A site built largely of helices offers few free backbone groups, so a binder must recognize it mainly through side chains, covering the nonpolar ones while accommodating the charged ones beside them. That was the problem posed to an 87-residue helical minibinder by a DUF2513 domain-containing protein from Pseudomonadota. All structures and binding effects here were computed rather than measured, and may be mistaken.

Target sequence: MKRDMDLIRELMLKLESLPMEYGDNVHIAPNSSEVHVDGYSFDQIGYHLDLIVQAGFTERSKSHPAIGFMFRGLSWSGHDFLDSVRSPDVWGRTKQIASEAGGFTVDLLVLAAKSFLEAKIKGLIG

Starting binder sequence: HTEEEKEQEAIKEDLEFLMELIMTILSLMQGKFSVEGDEEKANFFKGQYALAVNSFNYYDKKGFTKENALKLLAVFSGILDKVEAAL

Computed backbone of the complex, before any changes:
Amino acid sequence: MKRDMDLIRELMLKLESLPMEYGDNVHIAPNSSEVHVDGYSFDQIGYHLDLIVQAGFTERSKSHPAIGFMFRGLSWSGHDFLDSVRSPDVWGRTKQIASEAGGFTVDLLVLAAKSFLEAKIKGLIG
Amino acid sequence: HTEEEKEQEAIKEDLEFLMELIMTILSLMQGKFSVEGDEEKANFFKGQYALAVNSFNYYDKKGFTKENALKLLAVFSGILDKVEAAL
């Protein structure tokens, strides 16, 4: 299953918005209404929740349920990531640039950027 | 408008486009390493994002002469080299 960074962002926004008090420990499962995202299956949400936990974006929990995870809040690095992608305008422009590049991988975006940069250097040197 | 002002405006537009592409690439790299749990690399590319923004703003204040544009392009080239090395 491919990583979907739109789903990662949406799930993290939903986790941030949960009404949490200090010391709370909430069970989050892929079918929980709190993490429902239209257009994504149980398996897609579950896979991406696992990626979020593996990335260290949530506070560590000592409980390990068979399905989902125990959520205690976003970690410091989870907040840092979400802050960098929070703006819908920034995220929308990021997706637009990737779409205009033909949905290329980061490798191909780098190649395109280096080609553009090299052309501009040549134009300036003359 | 003078010929110099028209040239600098054209240079700025090209640098703005490249800046957006650089910011997109760096956001993807930060997200990639954050999801992988590599906080050191995620923080490194967060720093590169700040470098790109700060460098653009610095030269925007000085004006996008050909000399200043080449200096900013060198900063962007260094950033792209670091991204490529991490892929």

Each variant was made from the best design so far, called the parent sequence, and compared with it. Replacements were always in the binder.

## Variant 1: T24I/K41M

T24I/K41M was predicted to boost binding greatly. On binder helix 1, T24 had only grazed target I97, whereas I24 lay against target F81, S84, V85, T94 and F104. Position 41, on helix 2, made no lasting contact as lysine or methionine. The binder also shifted, its D14 gaining a salt bridge to target R93 and its F17 meeting target R93 and T94.

Exchanging a hydroxyl for more hydrocarbon plausibly suited this largely nonpolar patch, although neither replacement was tested alone. Both were carried forward in the new parent sequence.

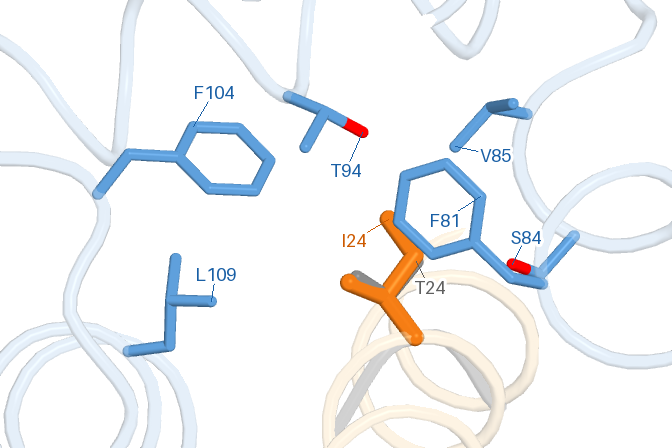
T24I, with the old binder laid onto the new pose, showing the old side chain in gray, the new one in orange, and target F81, S84, V85, T94, F104 and L109 in blue. Only one of the repeated predictions is pictured each time, with dashes for its possible hydrogen bonds; a bond that most other predictions lack is treated as absent in the text.

## Variant 2: K46R

K46R left predicted binding about the same, and the parent sequence was kept. Lysine and arginine both rested against target W76 from helix 2. Each has a long, positively charged side chain that can lie along an aromatic ring, which probably made them interchangeable.

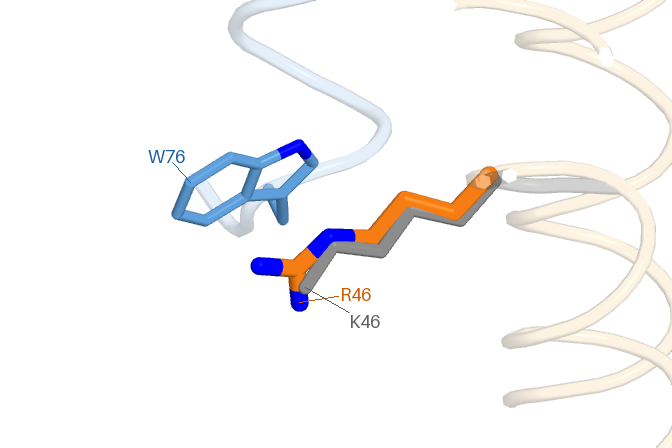
K46R beside target W76.

## Variant 3: I25K/Y49N

With I25K/Y49N, predicted binding was much weaker, and the pair was discarded. I25 on helix 1 had nestled against target L109 and V110, while Y49 on helix 2 had touched target D80 and hydrogen-bonded to its backbone. The variant could not be placed reliably on the target, so its contacts were unknown. A charge among nonpolar groups, or the shorter reach of asparagine, could have been responsible.

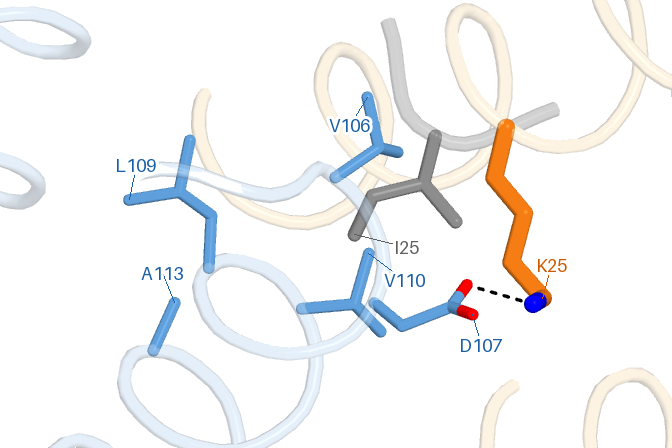
I25K with target V106, D107, L109, V110 and A113.

## Variant 4: D81S

D81S made little difference to predicted binding and was not adopted. On helix 3, D81 had formed a salt bridge with target K114, but serine made no persistent contact. Binder E84, another partner of that lysine, gained packing against target V110 and K114 and may have compensated.

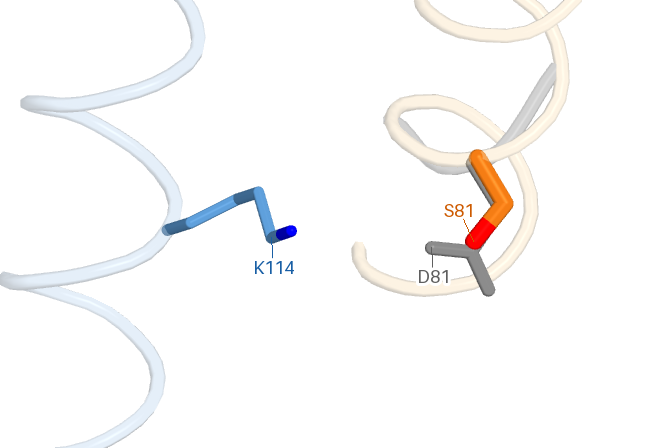
D81S near target K114.

## Variant 5: K66A

Predicted binding was essentially unchanged by K66A, so the parent sequence stood. K66 on helix 3 had leaned on target L124, which alanine scarcely reached. Neither that contact nor the positive charge appeared to contribute much.

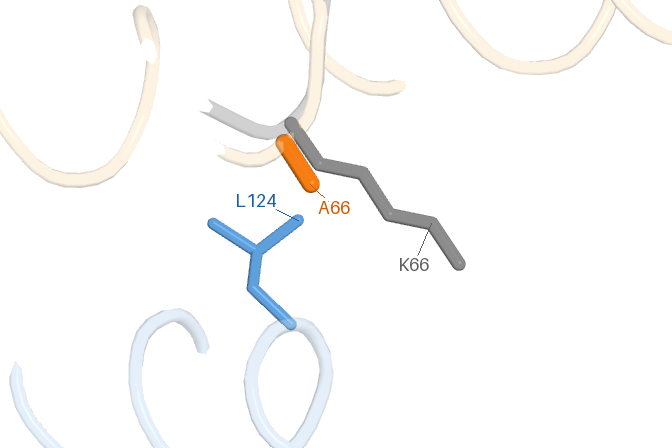
K66A near target L124.

## Variant 6: D14I/L87S

D14I/L87S was predicted to impair binding severely and was rejected. On helix 1, I14 kept the aspartate's packing against target F116 and K120 but lost its salt bridges to target R93 and K120. At the binder's C terminus, L87 had covered target V106 and D107, whereas serine offered only a hydrogen bond to D107. Binder F17 also left target T94, and binder L80 reached target V110.

The cost could have come from uncovering the valine or from setting a nonpolar side chain beside positive charges. The paired change could not show whether the salt bridges themselves mattered.

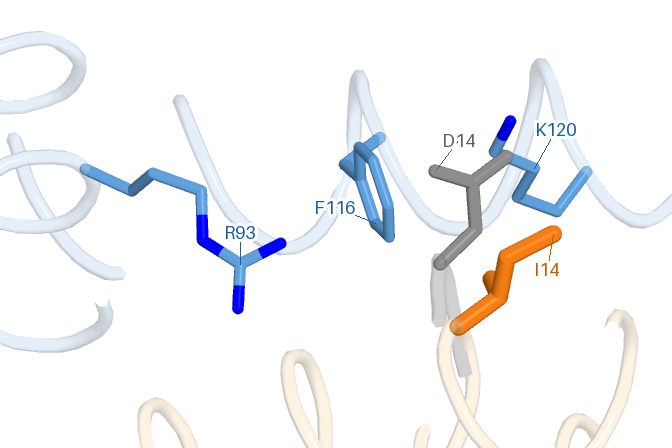
D14I with target R93, F116 and K120.

## Variant 7: L28F/Q30I

L28F/Q30I gave far weaker predicted binding and was set aside. Both positions lay on helix 1. L28 had fitted against target F57, F81 and V106, and phenylalanine added target F104. I30 still touched target S77 but lacked the glutamine's hydrogen bond to target D80.

Meanwhile, binder I24 lost target F104, binder M23 lost target S84, and the salt bridge from binder D14 to target R93 opened. The larger ring may have displaced neighboring packing, though the missing hydrogen bond was also a candidate.

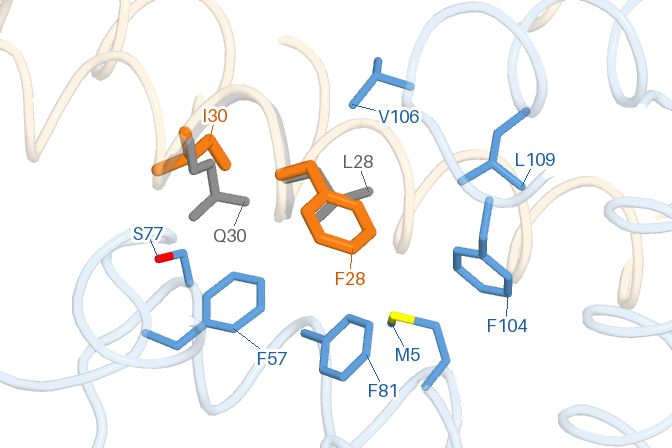
L28F/Q30I with target residues including F57, S77, F81, F104 and V106.

## Variant 8: K66H

K66H was predicted neither to improve nor to impair binding appreciably, and lysine was retained. Histidine preserved the contact with target L124 and added a hydrogen bond to its backbone. Such a bond often just replaces one made with water, which could explain the lack of benefit.

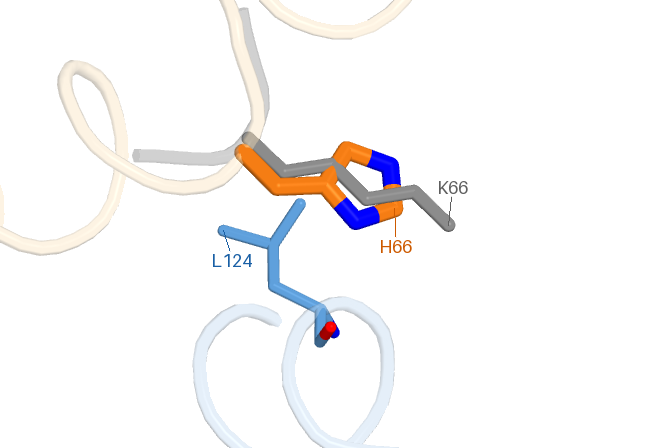
K66H beside target L124.

## Variant 9: L73V

With L73V, predicted binding stayed level, as did the choice of parent sequence. L73 on helix 3 had contacted target L117, K120 and I121, and the shorter valine no longer reached K120. Binder L70 lost target I121, but binder I11, A69 and L80 picked up target K120, L124 and V110, respectively. These adjustments seemed to absorb the change in size.

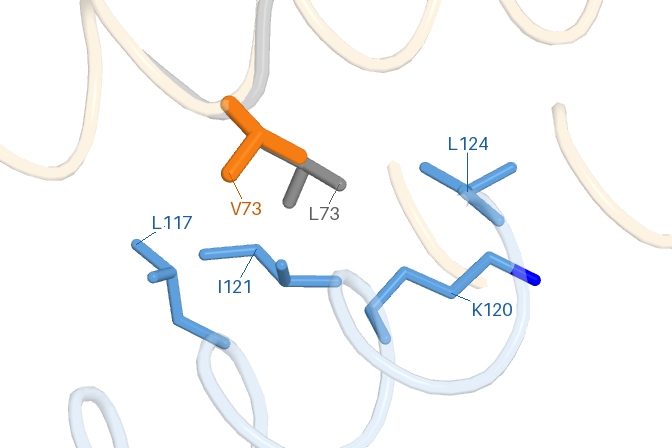
L73V with target L117, K120, I121 and L124.

## Variant 10: L73D

L73D had little effect on predicted binding and was not carried forward. Aspartate still touched target L117 and I121, though not K120. Binder D14 lost its salt bridges and binder S77 lost target L117, while binder L80 gained target V110. A carboxylate beside nonpolar side chains is usually costly, and the contacts did not explain why this one was tolerated.

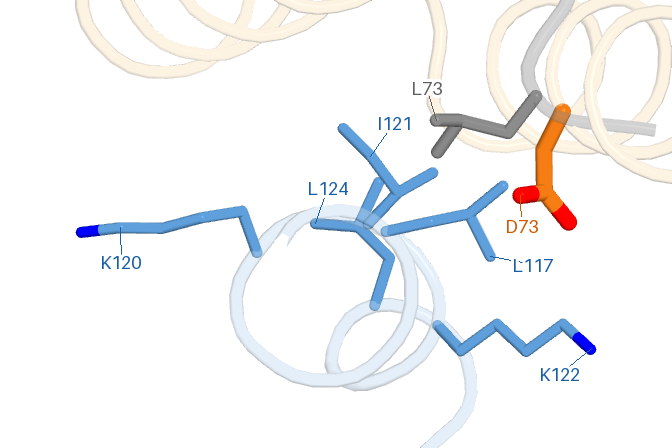
L73D with target L117, K120, I121, K122 and L124.

## Variant 11: I25F

I25F was predicted to diminish binding sharply, so isoleucine stayed. It had sat against target L109 and V110, but no dependable arrangement of the complex emerged with phenylalanine. Since both residues are hydrophobic, the likely difficulty was shape: a rigid ring may not have fitted the space occupied by a compact, branched side chain.

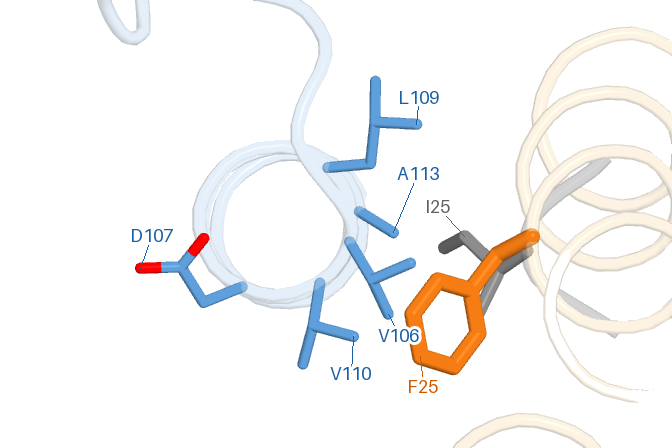
I25F, with the variant laid onto the parent's pose, near target V106, D107, L109, V110 and A113.

## Variant 12: L18I/A69P

Predicted binding for L18I/A69P was close to that of the parent sequence, which was kept. L18 on helix 1 had spanned target A113, F116 and L117, while isoleucine reached only F116. Position 69 on helix 3 merely brushed target L124 before and after.

Binder D14, F17 and L21 lost their respective links to target R93, T94 and I97. New packing of binder I11 on target K120, and of binder L80 and E84 on target V110, may have offset this. Proline usually strains a helix, but no net penalty appeared.

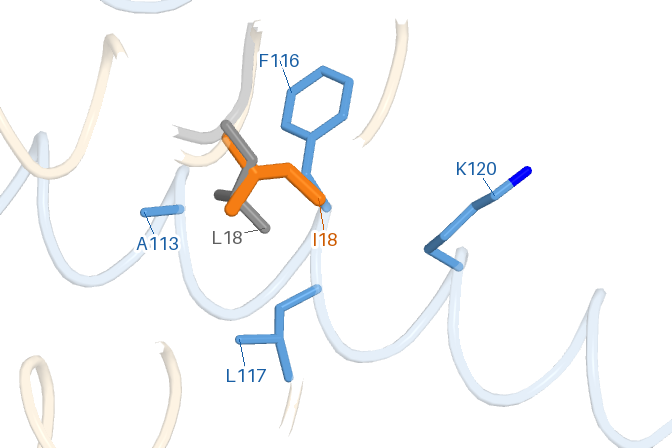
L18I with target A113, F116, L117 and K120.

## Variant 13: G31Y

G31Y made predicted binding much weaker and was dropped. G31 on helix 1 had lain just within reach of target A55, G56 and S77. Tyrosine pressed against A55, while binder I24 lost target F104, binder S27 lost target D80, and binder D14 lost its salt bridge to target R93. Glycine probably allowed a close approach that a bulky ring obstructed.

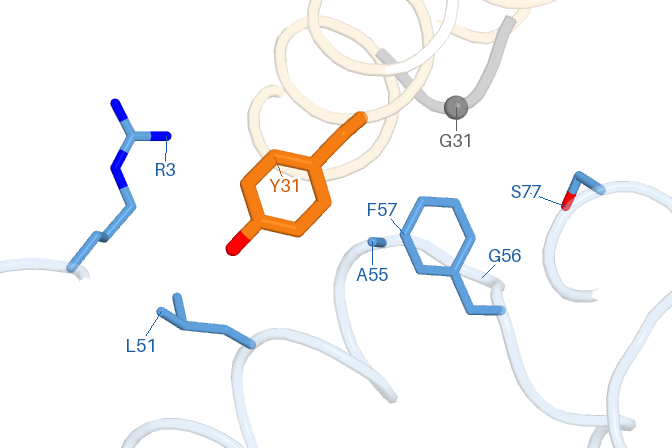
G31Y with target R3, L51, A55, G56, F57 and S77.

## Variant 14: D14N

D14N left predicted binding much as it was and was not adopted. Asparagine, similar in size to aspartate but neutral, stayed against target F116 and K120 without the salt bridges to target R93 and K120. Those bridges therefore seemed dispensable. The penalty of D14I/L87S more likely arose from isoleucine's shape or nonpolar character, from the loss of binder L87, or from both.

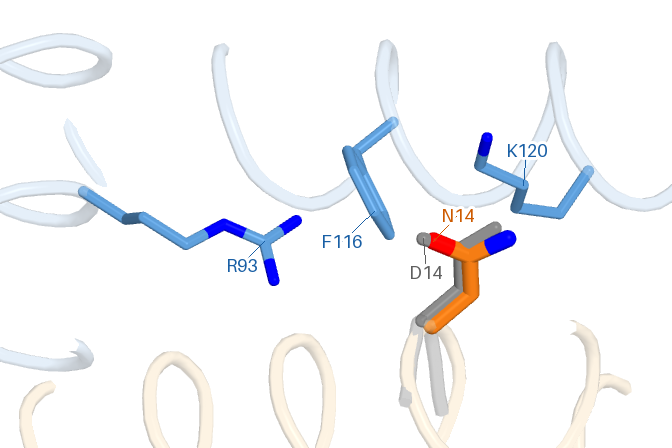
D14N with target R93, F116 and K120.

## Variant 15: K66E/A69V

No appreciable change in predicted binding followed K66E/A69V, and the parent sequence remained. Glutamate touched target L124 as lysine had, and V69 met it more fully than alanine had. Binder I11 lost that same leucine, while binder L80 gained target V110. Even charge reversal was tolerated at position 66, suggesting that this region made few chemical demands.

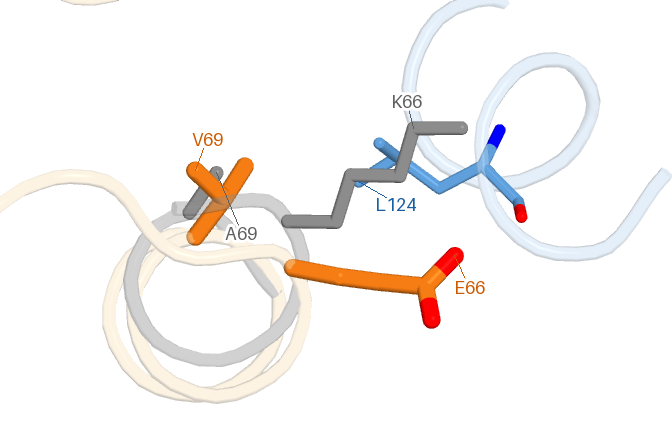
K66E/A69V around target L124.

## Variant 16: S27G/L70F

S27G/L70F was predicted to impair binding greatly, and neither replacement was kept. S27 on helix 1 had sat against target D80 and F81, whereas glycine only skimmed F81. On helix 3, F70 contacted target I121, L124 and I125, just as leucine had. Binder I24 again lost target F104. Glycine may have left a gap or loosened the helix, but an effect of the larger residue at position 70 could not be excluded.

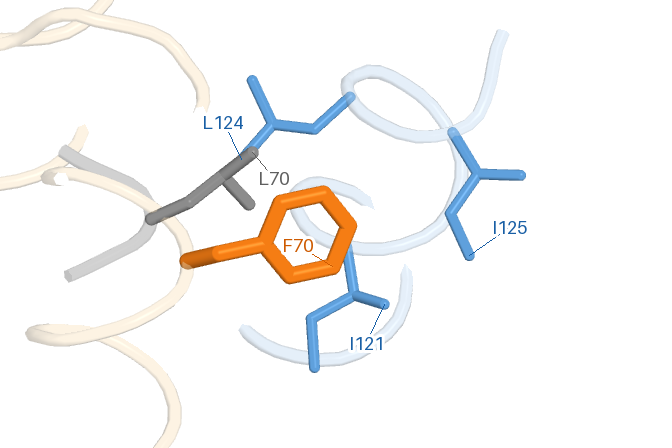
L70F with target I121, L124 and I125.

## Variant 17: E20Y

E20Y was predicted to improve binding. On helix 1, glutamate had touched only target V90, whereas tyrosine covered target S84 as well. An aromatic ring was probably a better neighbor for valine than a carboxylate, and it extended the packing beside binder I24, a helical turn away. This variant became the parent sequence.

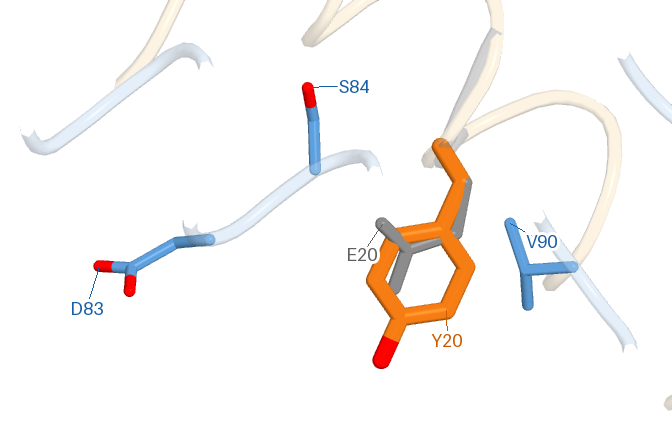
E20Y with target D83, S84 and V90.

## Variant 18: S27I/K66V

Predicted binding was far weaker with S27I/K66V, which was not retained. I27 kept the serine's contacts with target D80 and F81 and added target F57. V66 touched target L124 as lysine had, and binder L70 gained target I125. However, binder I24 came away from target F81, S84 and T94. Given the earlier tolerance at position 66, crowding by I27 was the likelier explanation, although it was not tested alone.

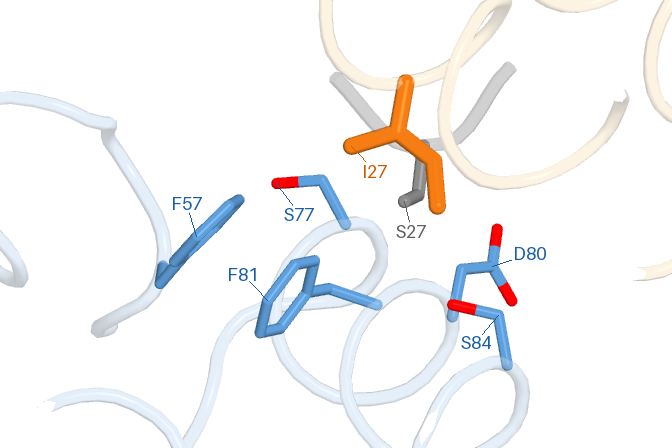
S27I with target F57, S77, D80, F81 and S84.

## The resulting design

The best design was variant 17, which carried E20Y/T24I/K41M. Its predicted binding was much stronger than that of the starting sequence, and its interface was modelled with confidence.

Final binder sequence: HTEEEKEQEAIKEDLEFLMYLIMIILSLMQGKFSVEGDEEMANFFKGQYALAVNSFNYYDKKGFTKENALKLLAVFSGILDKVEAAL

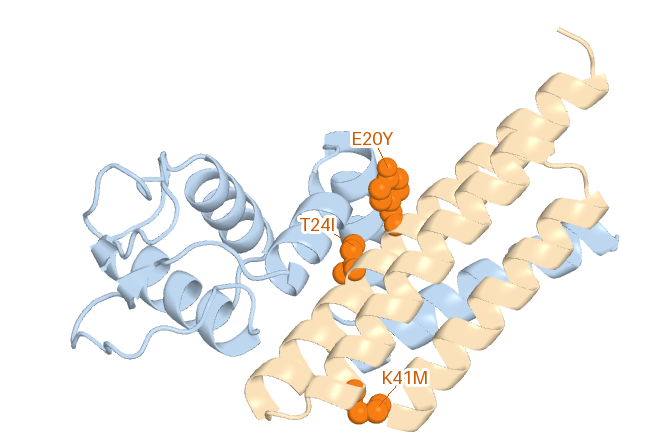
The whole final complex, with the target in pale blue, the binder in pale orange and the side chains that differ from the start as orange spheres.

The predictions favored an interface carried chiefly by binder helix 1. They supported an aromatic residue at position 20, over target S84 and V90, and a compact aliphatic one at 25, against target L109 and V110. They were also consistent with isoleucine at 24 and leucine at 28 around target F81, with small residues nearby: serine at 27 and glycine at 31. The evidence for 24, 27 and 28 came only from paired replacements, as did the case for keeping binder L87 over target V106 and the hydrogen bonds from binder Q30 and Y49 to target D80.

Binder helix 3 supplied further nonpolar cover, but the predictions tolerated changes at positions 66, 69 and 73, and depended little on the salt bridges of binder D14 or D81. They disfavored variants that put charge or a ring at 25, added bulk at 27, 28 or 31, or removed the side chain at 27. Several of those variants gained a local contact while binder I24 lost part of its packing. On this target, the predictions favored side chains that extended the nonpolar surface while preserving the close fit of helix 1.